One tyrosine stands out at this site: it sits in a loop beside a phenylalanine, a proline and a histidine, close to helices rich in alanine. The target is the cell wall synthesis protein Wag31 from Pseudonocardiaceae, possibly a single domain of it, and the binder is an antibody Fv. Structures and binding outcomes alike are computed from predicted models; nothing here is measured in a laboratory.

Target sequence: MTPEDVRDVTFSRALLSKNSYDEAAVDAFLDRIEATLRGEDTLTPDDVRAAYFPHPGVGRRGYTKDEVDEFLDKVMAALDAR

Starting antibody, the first template: VH: QVQLVQSGAEVKKPGSSVKVSCKASGGTSDLNIISWVRQAPGQGLEWMGWINVYRGYTNYAQKFQGRVIITADESSNTAYMELNSLKSEDTAVYYCAKEQYSSDDSDWYFPFNGLAIWGQGTMVTVSS VL: DIVLTQTPLSLPVSLGDQASISCRSSQSLVNSNGNTRFHWYLQKPGQSPKLLIYKVSNRASGVPDRFSGSGSGTDFTLKISRVEAEDLGVYFCSQGDPNYPLTFGAGTKLELK

The predicted pose of the binder on its target:
Amino acid sequence: MTPEDVRDVTFSRALLSKNSYDEAAVDAFLDRIEATLRGEDTLTPDDVRAAYFPHPGVGRRGYTKDEVDEFLDKVMAALDAR
Amino acid sequence: QVQLVQSGAEVKKPGSSVKVSCKASGGTSDLNIISWVRQAPGQGLEWMGWINVYRGYTNYAQKFQGRVIITADESSNTAYMELNSLKSEDTAVYYCAKEQYSSDDSDWYFPFNGLAIWGQGTMVTVSS
Amino acid sequence: DIVLTQTPLSLPVSLGDQASISCRSSQSLVNSNGNTRFHWYLQKPGQSPKLLIYKVSNRASGVPDRFSGSGSGTDFTLKISRVEAEDLGVYFCSQGDPNYPLTFGAGTKLELK
């Protein structure tokens, strides 16, 4: 996994907001993951496991929860291999 | 205002199990990270473990590994702590606690920023 | 595990006194994002613990400005500029991080002389 894989990742928007994560929260955390892969930050697999993303506000779409969780599992595996 | 309401006091025999519930109510009552902390009579605070409810991960203090099971039911906004193989030294008040996130806090996706909301505690007495 | 050592364990005061409580960590608490997840709680008799200070120096909601926290690395201090009766109880320092078990200091009892 490269910093570019994180920068370029995309997620579908969920049809039901309670099955989704707030986009701004996920995007902010992805920036930290990208920086970690560049050696500019020090996130660990345990940090990724503990991360929390609220549901989006009423009337807002969010990133599909399962897609985000699946990607973060790959991130945890990549961080473990370092 | 979010409140955590715990199940009532219990008296147990050594070797049995206890399961304490912790229900979130009021406000926007997300069960994000729930920690369980106990306090033996006249003693300090001892962390037992946490659960990330949305992500489904748990982490247990090594002392309790193999005896504690922390679960949550997101649909009922309730977390549970089960402690097995009870001993007299497990006599304590058991607390659930959580963080309170604010939209003004730039660290809102990073946990462990302080346990702002505590349940009322559940006294568990283990006696022969 | 990160050990937190509080001093003193008992602090007798008169109302209106300045009080100071120290907590030392067995290792530096600066984490991966520069955050220091070090906190102070107050527990009054018969009550649940209550968050006072989070992330070293930030007062929790409703906590009066006579409470202040400071420190870095391994050494942390809670100060009360003018002790009031409602401030009596046991103070716990705490650290938490996804990479370490959450731990508490043994407590400091703030009590009347």

Residues are numbered sequentially along each chain. The distinctive tyrosine is target Y52. In the starting model, heavy-chain N32, Y54 and Y101 pack against it, and heavy-chain Y109 shares a backbone-to-backbone hydrogen bond with it. Around it lie small alanines (A25, A28, A50), acids (D46, D47, D69, D73) and bases (R32, R49, K65). Heavy-chain N52 adds side-chain hydrogen bonds to the backbone of R49, A50 and A51.

Q: The first candidate carries heavy-chain W108F and light-chain N99S. In the template, W108 (CDR-H3) packs against target A25 and P54, while N99 (CDR-L3) hydrogen-bonds to T44 and D47. How does the pair fare?

A: It is predicted to be tolerated, with binding about unchanged, so the template stays as it is. F108 keeps A25 but loses P54, and S99 only grazes T44, D46 and D47. Heavy-chain Y54 gains packing on Y21, which may offset part of the loss.

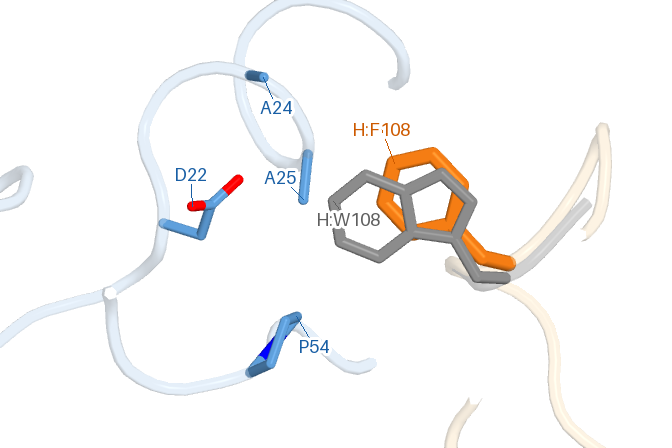
Heavy-chain W108F near target D22, A24, A25 and P54, with the old side chain in gray, the new one in orange and the target's residues in blue. These views use one predicted model apiece and draw its polar contacts as dashes; a bond that most other predictions lack is treated as absent in the text.

Q: What if heavy-chain Y54N and R55G join light-chain S32Y? Y54 (CDR-H2) packs against target Y52 and H55, and its backbone hydrogen-bonds to K65. Its neighbor R55 bonds to the backbone of V48 and A51 and pairs its charge with D69. S32 (CDR-L1) sits loosely near R32, D41 and T42.

A: This candidate is predicted to bind more weakly, and the template is kept. N54 packs on Y21 and Y52 and bonds to the backbone of F53, Y32 packs on R32, and heavy-chain E74 gains a salt bridge with K65. G55 has no side chain with which to answer D69, a likely cost.

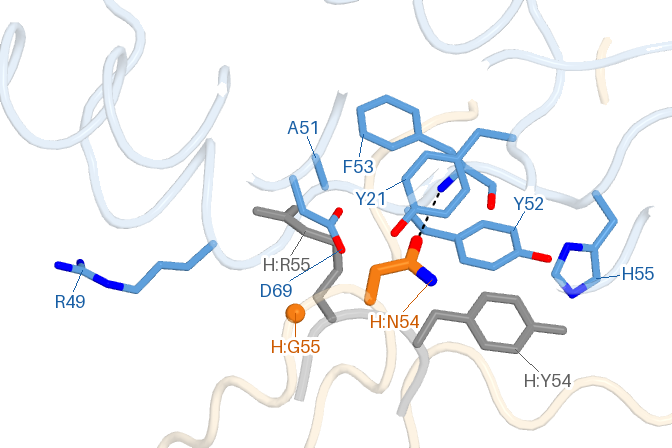
Heavy-chain Y54N and R55G, with target Y21, R49, A51, Y52, F53, H55 and D69.

Q: The next candidate combines heavy-chain R55V and Y57E with light-chain N99H. R55 holds D69 and the V48 and A51 backbone; Y57, also in CDR-H2, packs on target R49 and M76 and hydrogen-bonds to D73; N99 bonds to T44 and D47. What is the effect?

A: The trio is predicted to be strongly damaging, and the template does not change. The model offers no reliable placement, so new contacts cannot be read. One plausible factor is charge: E57 would put an acid where the target already has D73.

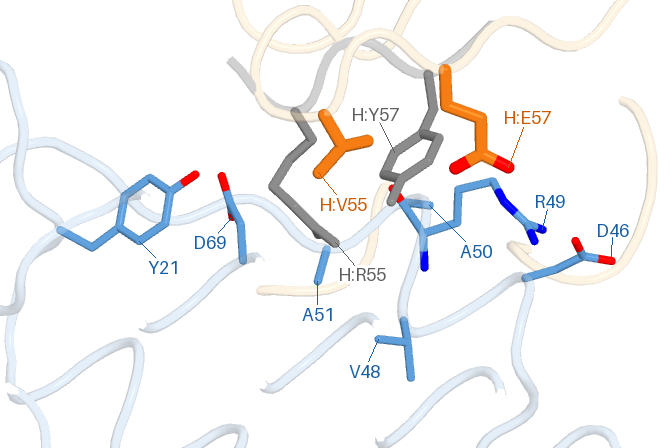
Heavy-chain R55V and Y57E laid onto the earlier design's pose, with target Y21, D46, V48, R49, A50, A51 and D69.

Q: Consider heavy-chain Y57R, F110L and P111K together. Y57 touches R49, M76 and D73. In CDR-H3, F110 packs on target F29, R32 and L43, and P111 packs on A50. Where does this lead?

A: The modelled interaction gets weaker, and the template stands. R57 does form a salt bridge with D73, but L110 moves to A50 and K111 finds no lasting partner. Y109 loses its backbone bond to Y52, although I33, W50 and Y54 pick up some packing. A charged lysine probably suits the nonpolar surface of A50 poorly.

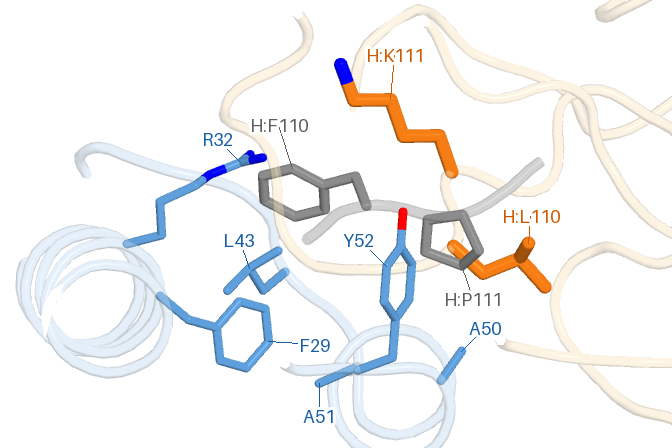
Heavy-chain F110L and P111K, with target F29, R32, L43, A50, A51 and Y52.

Q: Two tryptophans and an isoleucine come next: heavy-chain Y54W, Y57W and Y101I. Y54 packs on target Y52 and H55, Y57 packs on R49 and M76 and bonds to D73, and Y101 (CDR-H3) packs on Y52. Does the larger aromatic surface matter?

A: It is predicted to destabilize the complex, so the template remains. W54 adds P54 to its contacts and keeps its backbone bond to K65, and I101 still packs on Y52. W57 keeps R49 and M76 but loses the hydrogen bond to D73, perhaps the main penalty.

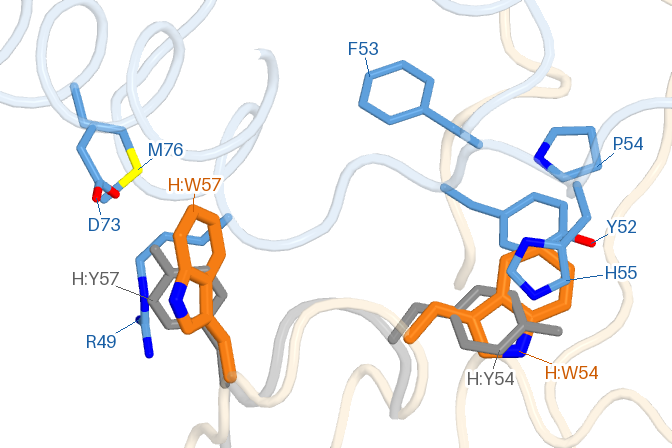
Heavy-chain Y54W and Y57W, with target R49, Y52, F53, P54, H55, D73 and M76.

Q: How does the template respond to heavy-chain S106P and F112G with light-chain N99D? S106 has no steady contact, F112 (CDR-H3) packs on target A50, and N99 bonds to T44 and D47.

A: The candidate is predicted to bind more weakly and is not carried forward. P106 and G112 touch nothing steadily. D99 keeps T44 but now sits close to D46 and D47, where like charges should repel. A new salt bridge from heavy-chain D107 to R32 does not make up the difference.

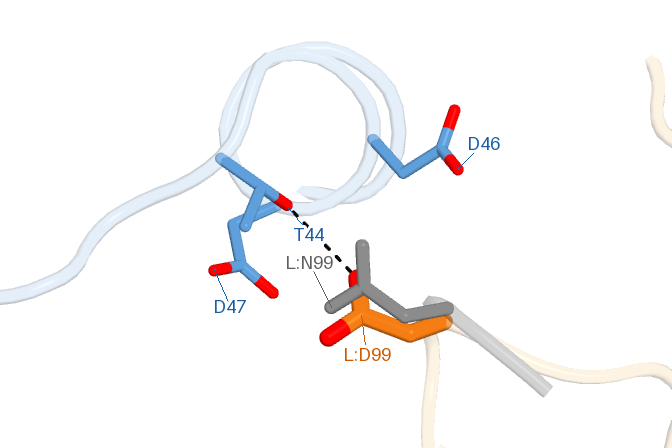
Light-chain N99D, with target T44, D46 and D47.

Q: Heavy-chain R55M and Y109F form the next candidate. R55 pairs with target D69 and bonds to the V48 and A51 backbone. Y109 packs on A28, F29 and F53, and bonds backbone to backbone with Y52. What follows?

A: The modelled interaction again gets weaker, leaving the template in place. F109 retains the backbone bond and packs on A25, A28 and F29, but loses F53. M55 packs on L72 instead. Methionine carries no charge to satisfy D69, which may explain much of the drop.

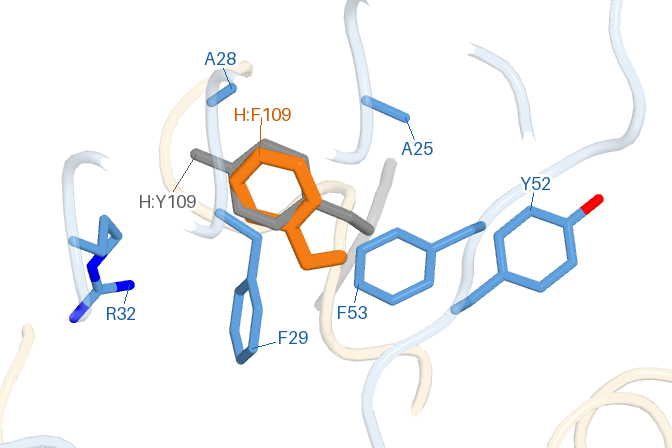
Heavy-chain Y109F, with target A25, A28, F29, R32, Y52 and F53.

Q: Suppose position 55 keeps its positive charge, with heavy-chain R55K alongside F110L and P111G. R55 serves D69, V48 and A51; F110 packs on target F29, R32 and L43; P111 packs on A50. What changes?

A: The set is predicted to be damaging, and the template is retained. K55 pairs with D73 and bonds to the backbone of D69, no longer reaching V48 or A51. L110 keeps only F29, and G111 loses A50. Positive charge alone seems not to replace what arginine does here, though the three mutations cannot be separated.

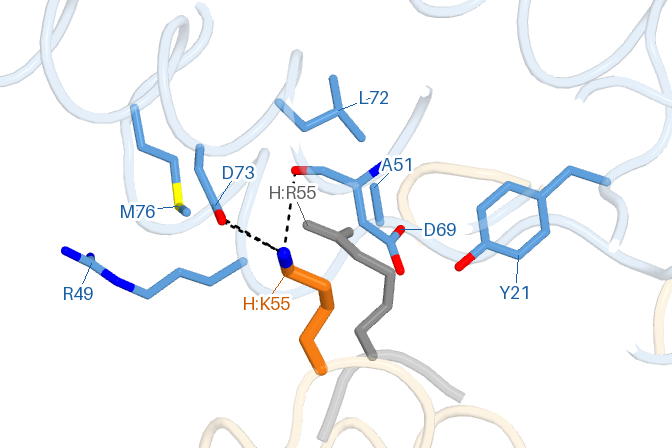
Heavy-chain R55K, with target Y21, R49, A51, D69, L72, D73 and M76.

Q: What do heavy-chain D30I and F110Y do? D30 (CDR-H1) has no steady target contact, while F110 packs on target F29, R32 and L43.

A: They are predicted to destabilize the complex, and the template holds. I30 remains without a partner. Y110 gives up all three of F110's contacts and sits only loosely near D47. The added polar hydroxyl may fit poorly beside F29 and L43.

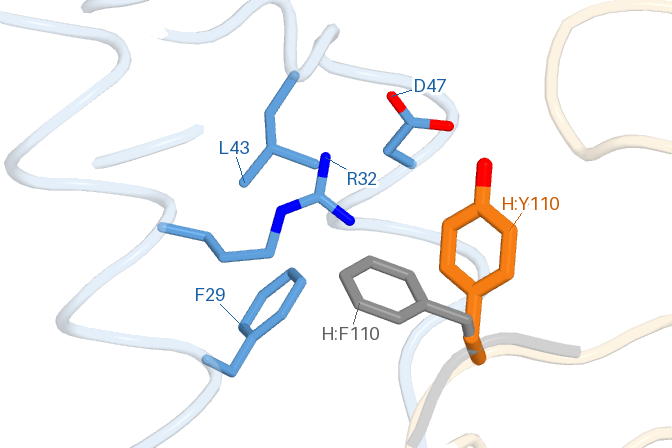
Heavy-chain F110Y, with target F29, R32, L43 and D47.

Q: Heavy-chain R55V and Y57R are now paired. R55 holds target D69 and the V48 and A51 backbone; Y57 packs on R49 and M76 and bonds to D73. How does this CDR-H2 pair rank?

A: Binding is predicted to be much weaker, so the template carries on. No confident arrangement emerges, and there are no new contacts to interpret. Valine cannot supply the charge that D69 meets in the template, a reasonable partial explanation.

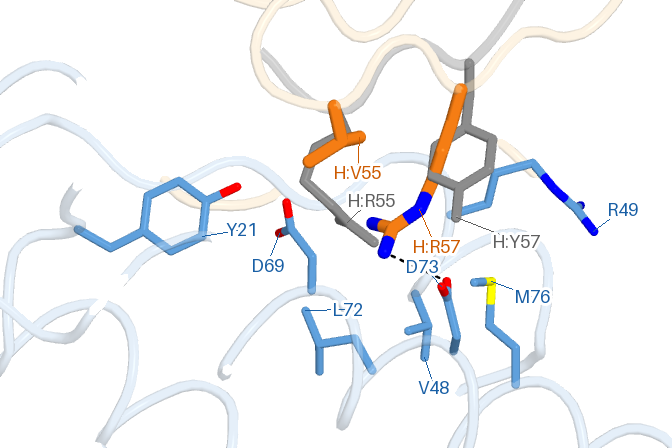
Heavy-chain R55V and Y57R, with target Y21, V48, R49, D69, L72, D73 and M76.

Q: Next come heavy-chain N32Y and Y54S with light-chain P98S. N32 (CDR-H1) packs on target Y52. Y54 packs on Y52 and H55, with its backbone bonded to K65. P98 (CDR-L3) packs on D46, D47 and A50. What is the result?

A: The trio is predicted to be advantageous, and all three mutations enter the template. Y32 packs on Y52, S54 keeps the backbone bond to K65, and S98 hydrogen-bonds to D47. Light-chain D97 also no longer crowds D47 with like charge. A small polar residue beside D47 is a likely help, but the gain belongs to the set.

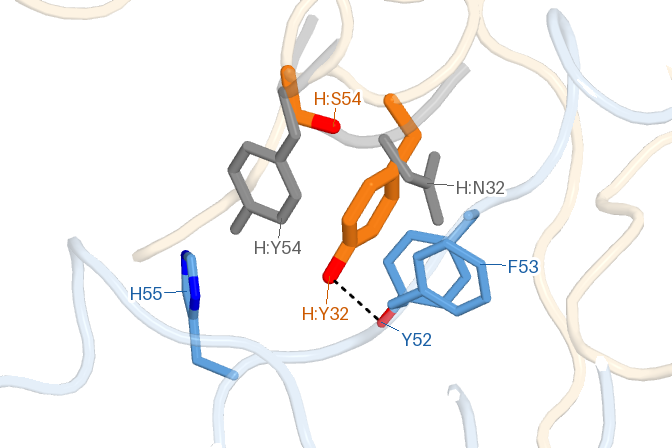
Heavy-chain Y54S and N32Y, with target Y52, F53 and H55.

Q: From this new template, heavy-chain S54T and F110M are made together. S54 contributes only its backbone bond to target K65, and F110 now packs on F29, L43, D47 and A51. Where does the prediction go?

A: The modelled interaction gets stronger, and both mutations join the template. T54 keeps the K65 bond and adds packing on Y52, which may help. M110 packs on just D47 and A51, so its contacts alone do not explain a gain.

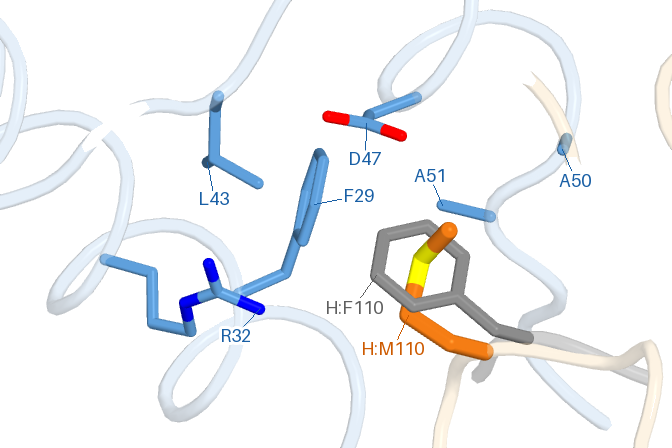
Heavy-chain F110M, with target F29, R32, L43, D47, A50 and A51.

Q: Heavy-chain I33Y and Y57H follow. I33 (CDR-H1) hardly meets target A50, while Y57 packs on R49 and M76 and bonds to D73. What becomes of the complex?

A: It is predicted to be heavily destabilized, and the template is unchanged. The antibody settles in a different pose: Y33 packs on A24 and A28 and bonds to the A24 backbone, while H57 packs on E23 and bonds to D27 and Y63. The larger tyrosine at 33 may not fit the original arrangement.

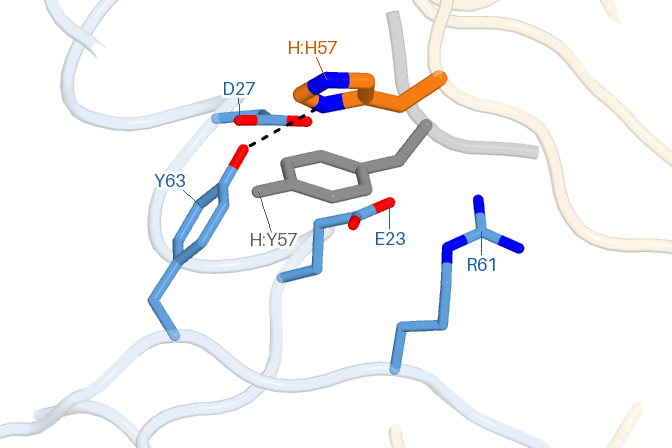
Heavy-chain Y57H, with the old binder laid onto the new pose and target E23, D27, R61 and Y63.

Q: Another candidate has heavy-chain R55T and P111F with light-chain S98Y. In the present template, R55 also packs on target Y21 and F53, besides its D69 and backbone contacts. P111 packs on A50, and S98 packs on D46 and bonds to D47. What happens?

A: These mutations are predicted to be severely damaging, so none is kept. The model finds no trustworthy pose, and new contacts stay unknown. Threonine is shorter than arginine and uncharged, so D69 probably loses its partner.

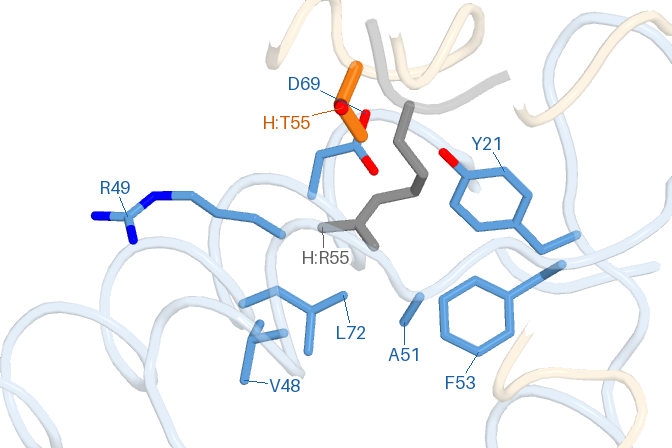
Heavy-chain R55T, with target Y21, V48, R49, A51, F53, D69 and L72.

Q: Light-chain S98Y returns, this time with heavy-chain Y109I. Y109 packs on target A28, F29, R32 and F53 and shares its backbone bond with Y52; S98 touches D46 and D47. How does the template compare?

A: The template is far ahead, as the candidate is predicted to bind much more weakly. I109 keeps the backbone bond but loses R32 and F53. Y98 finds no steady contact; light-chain Y100 takes over at D46, D47 and A50, and N99 loses T44 and D47. Tyrosine's bulk at 98 may be what disturbs this loop.

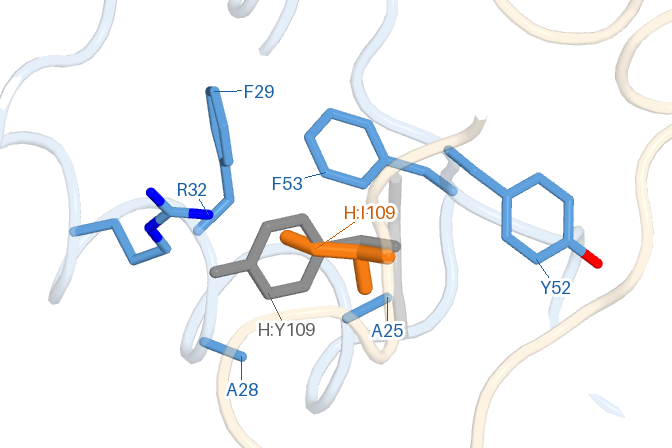
Heavy-chain Y109I, with target A25, A28, F29, R32, Y52 and F53.

Q: What about heavy-chain Y57F with light-chain S98R? Y57 packs on target R49 and M76 and bonds to D73; S98 lies against the acids D46 and D47.

A: The pair is predicted to be highly damaging, and the template survives. F57 keeps its packing, but without the hydroxyl it loses D73, a probable cost. R98 ends up only near T42 rather than pairing with the acids, and N99 loses its bond to T44.

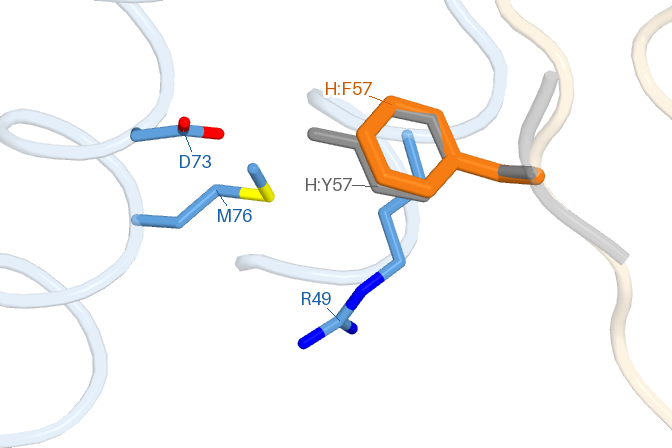
Heavy-chain Y57F, with target R49, D73 and M76.

Q: Heavy-chain R55M now appears with M110D. R55 reaches target D69, Y21, F53 and the V48 and A51 backbone; M110 packs on D47 and A51. What does the model predict?

A: A much weaker interaction, with the template kept. The pose shifts: N52 loses the A50 backbone, T54 its K65 bond and W108 its packing on A24. M55 packs on A51 and F53, while D110 has no steady contact. An acid placed near D47 is likely unfavorable.

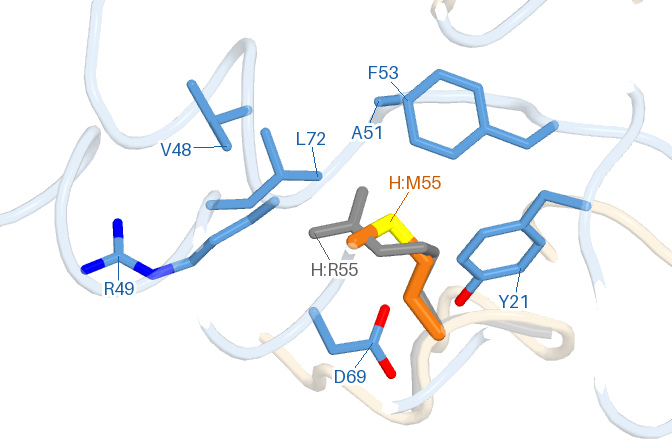
Heavy-chain R55M, with target Y21, V48, R49, A51, F53, D69 and L72.

Q: The last candidate joins heavy-chain Y32R, T54W and F112M. Y32 and T54 pack on target Y52, T54's backbone bonds to K65, and F112 packs on A50. Does it displace the template?

A: No; it is predicted to destabilize the complex greatly. R32 still packs on Y52, and W54 covers Y52, F53 and P54 but loses the K65 bond. M112 has no steady contact, and N99 loses T44 and D47. Tryptophan's bulk at 54 may cost more than its added packing returns.

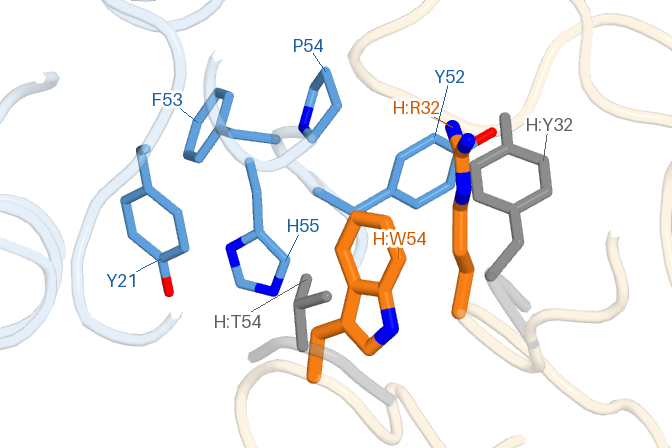
Heavy-chain T54W and Y32R, with target Y21, Y52, F53, P54 and H55.

The overall best is therefore the template carrying heavy-chain N32Y, Y54T and F110M and light-chain P98S. It is predicted to bind far more tightly than the starting antibody, though confidence in its modelled interface is only moderate.

Final sequence: VH: QVQLVQSGAEVKKPGSSVKVSCKASGGTSDLYIISWVRQAPGQGLEWMGWINVTRGYTNYAQKFQGRVIITADESSNTAYMELNSLKSEDTAVYYCAKEQYSSDDSDWYMPFNGLAIWGQGTMVTVSS VL: DIVLTQTPLSLPVSLGDQASISCRSSQSLVNSNGNTRFHWYLQKPGQSPKLLIYKVSNRASGVPDRFSGSGSGTDFTLKISRVEAEDLGVYFCSQGDSNYPLTFGAGTKLELK

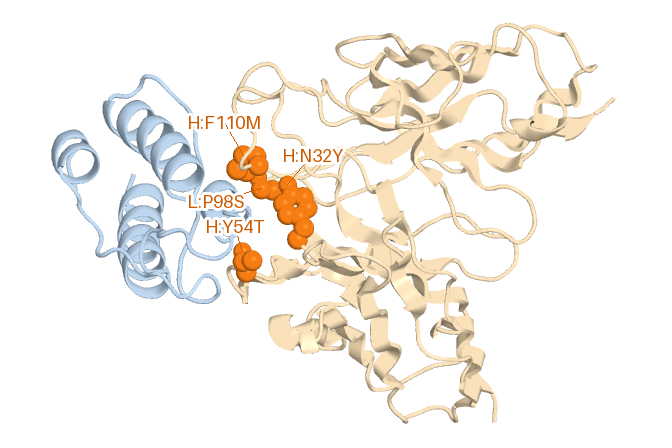
The whole final complex, with the target in pale blue, the binder in pale orange and the side chains that differ from the start as orange spheres.

Q: What, then, does this target want from a binder?

A: The predictions favor an arginine at heavy-chain 55, facing D69 and the V48 and A51 backbone: glycine, valine, methionine, lysine and threonine all appear in losing candidates, though never alone. They favor tyrosine at 57, which combines packing on R49 and M76 with a hydrogen bond to D73; five replacements there lost, again always in company.

Around Y52, they favor tyrosines at heavy-chain 32, 101 and 109, with a small residue such as threonine at 54; tryptophan at 54 was in losing sets twice. At 110, methionine belongs to the best design, while leucine, tyrosine and aspartate came with losses. Proline at 111 and phenylalanine at 112 suit A50, and position 108 appears to accept either tryptophan or phenylalanine.

On the light chain, small, polar, uncharged residues look best beside D46 and D47: serine at 98 and asparagine at 99, where serine was tolerated. Best avoided are added acids near D47 or D73, and bulky residues at light-chain 98. Because every candidate combined mutations, these are leanings about positions, not proof of any single change.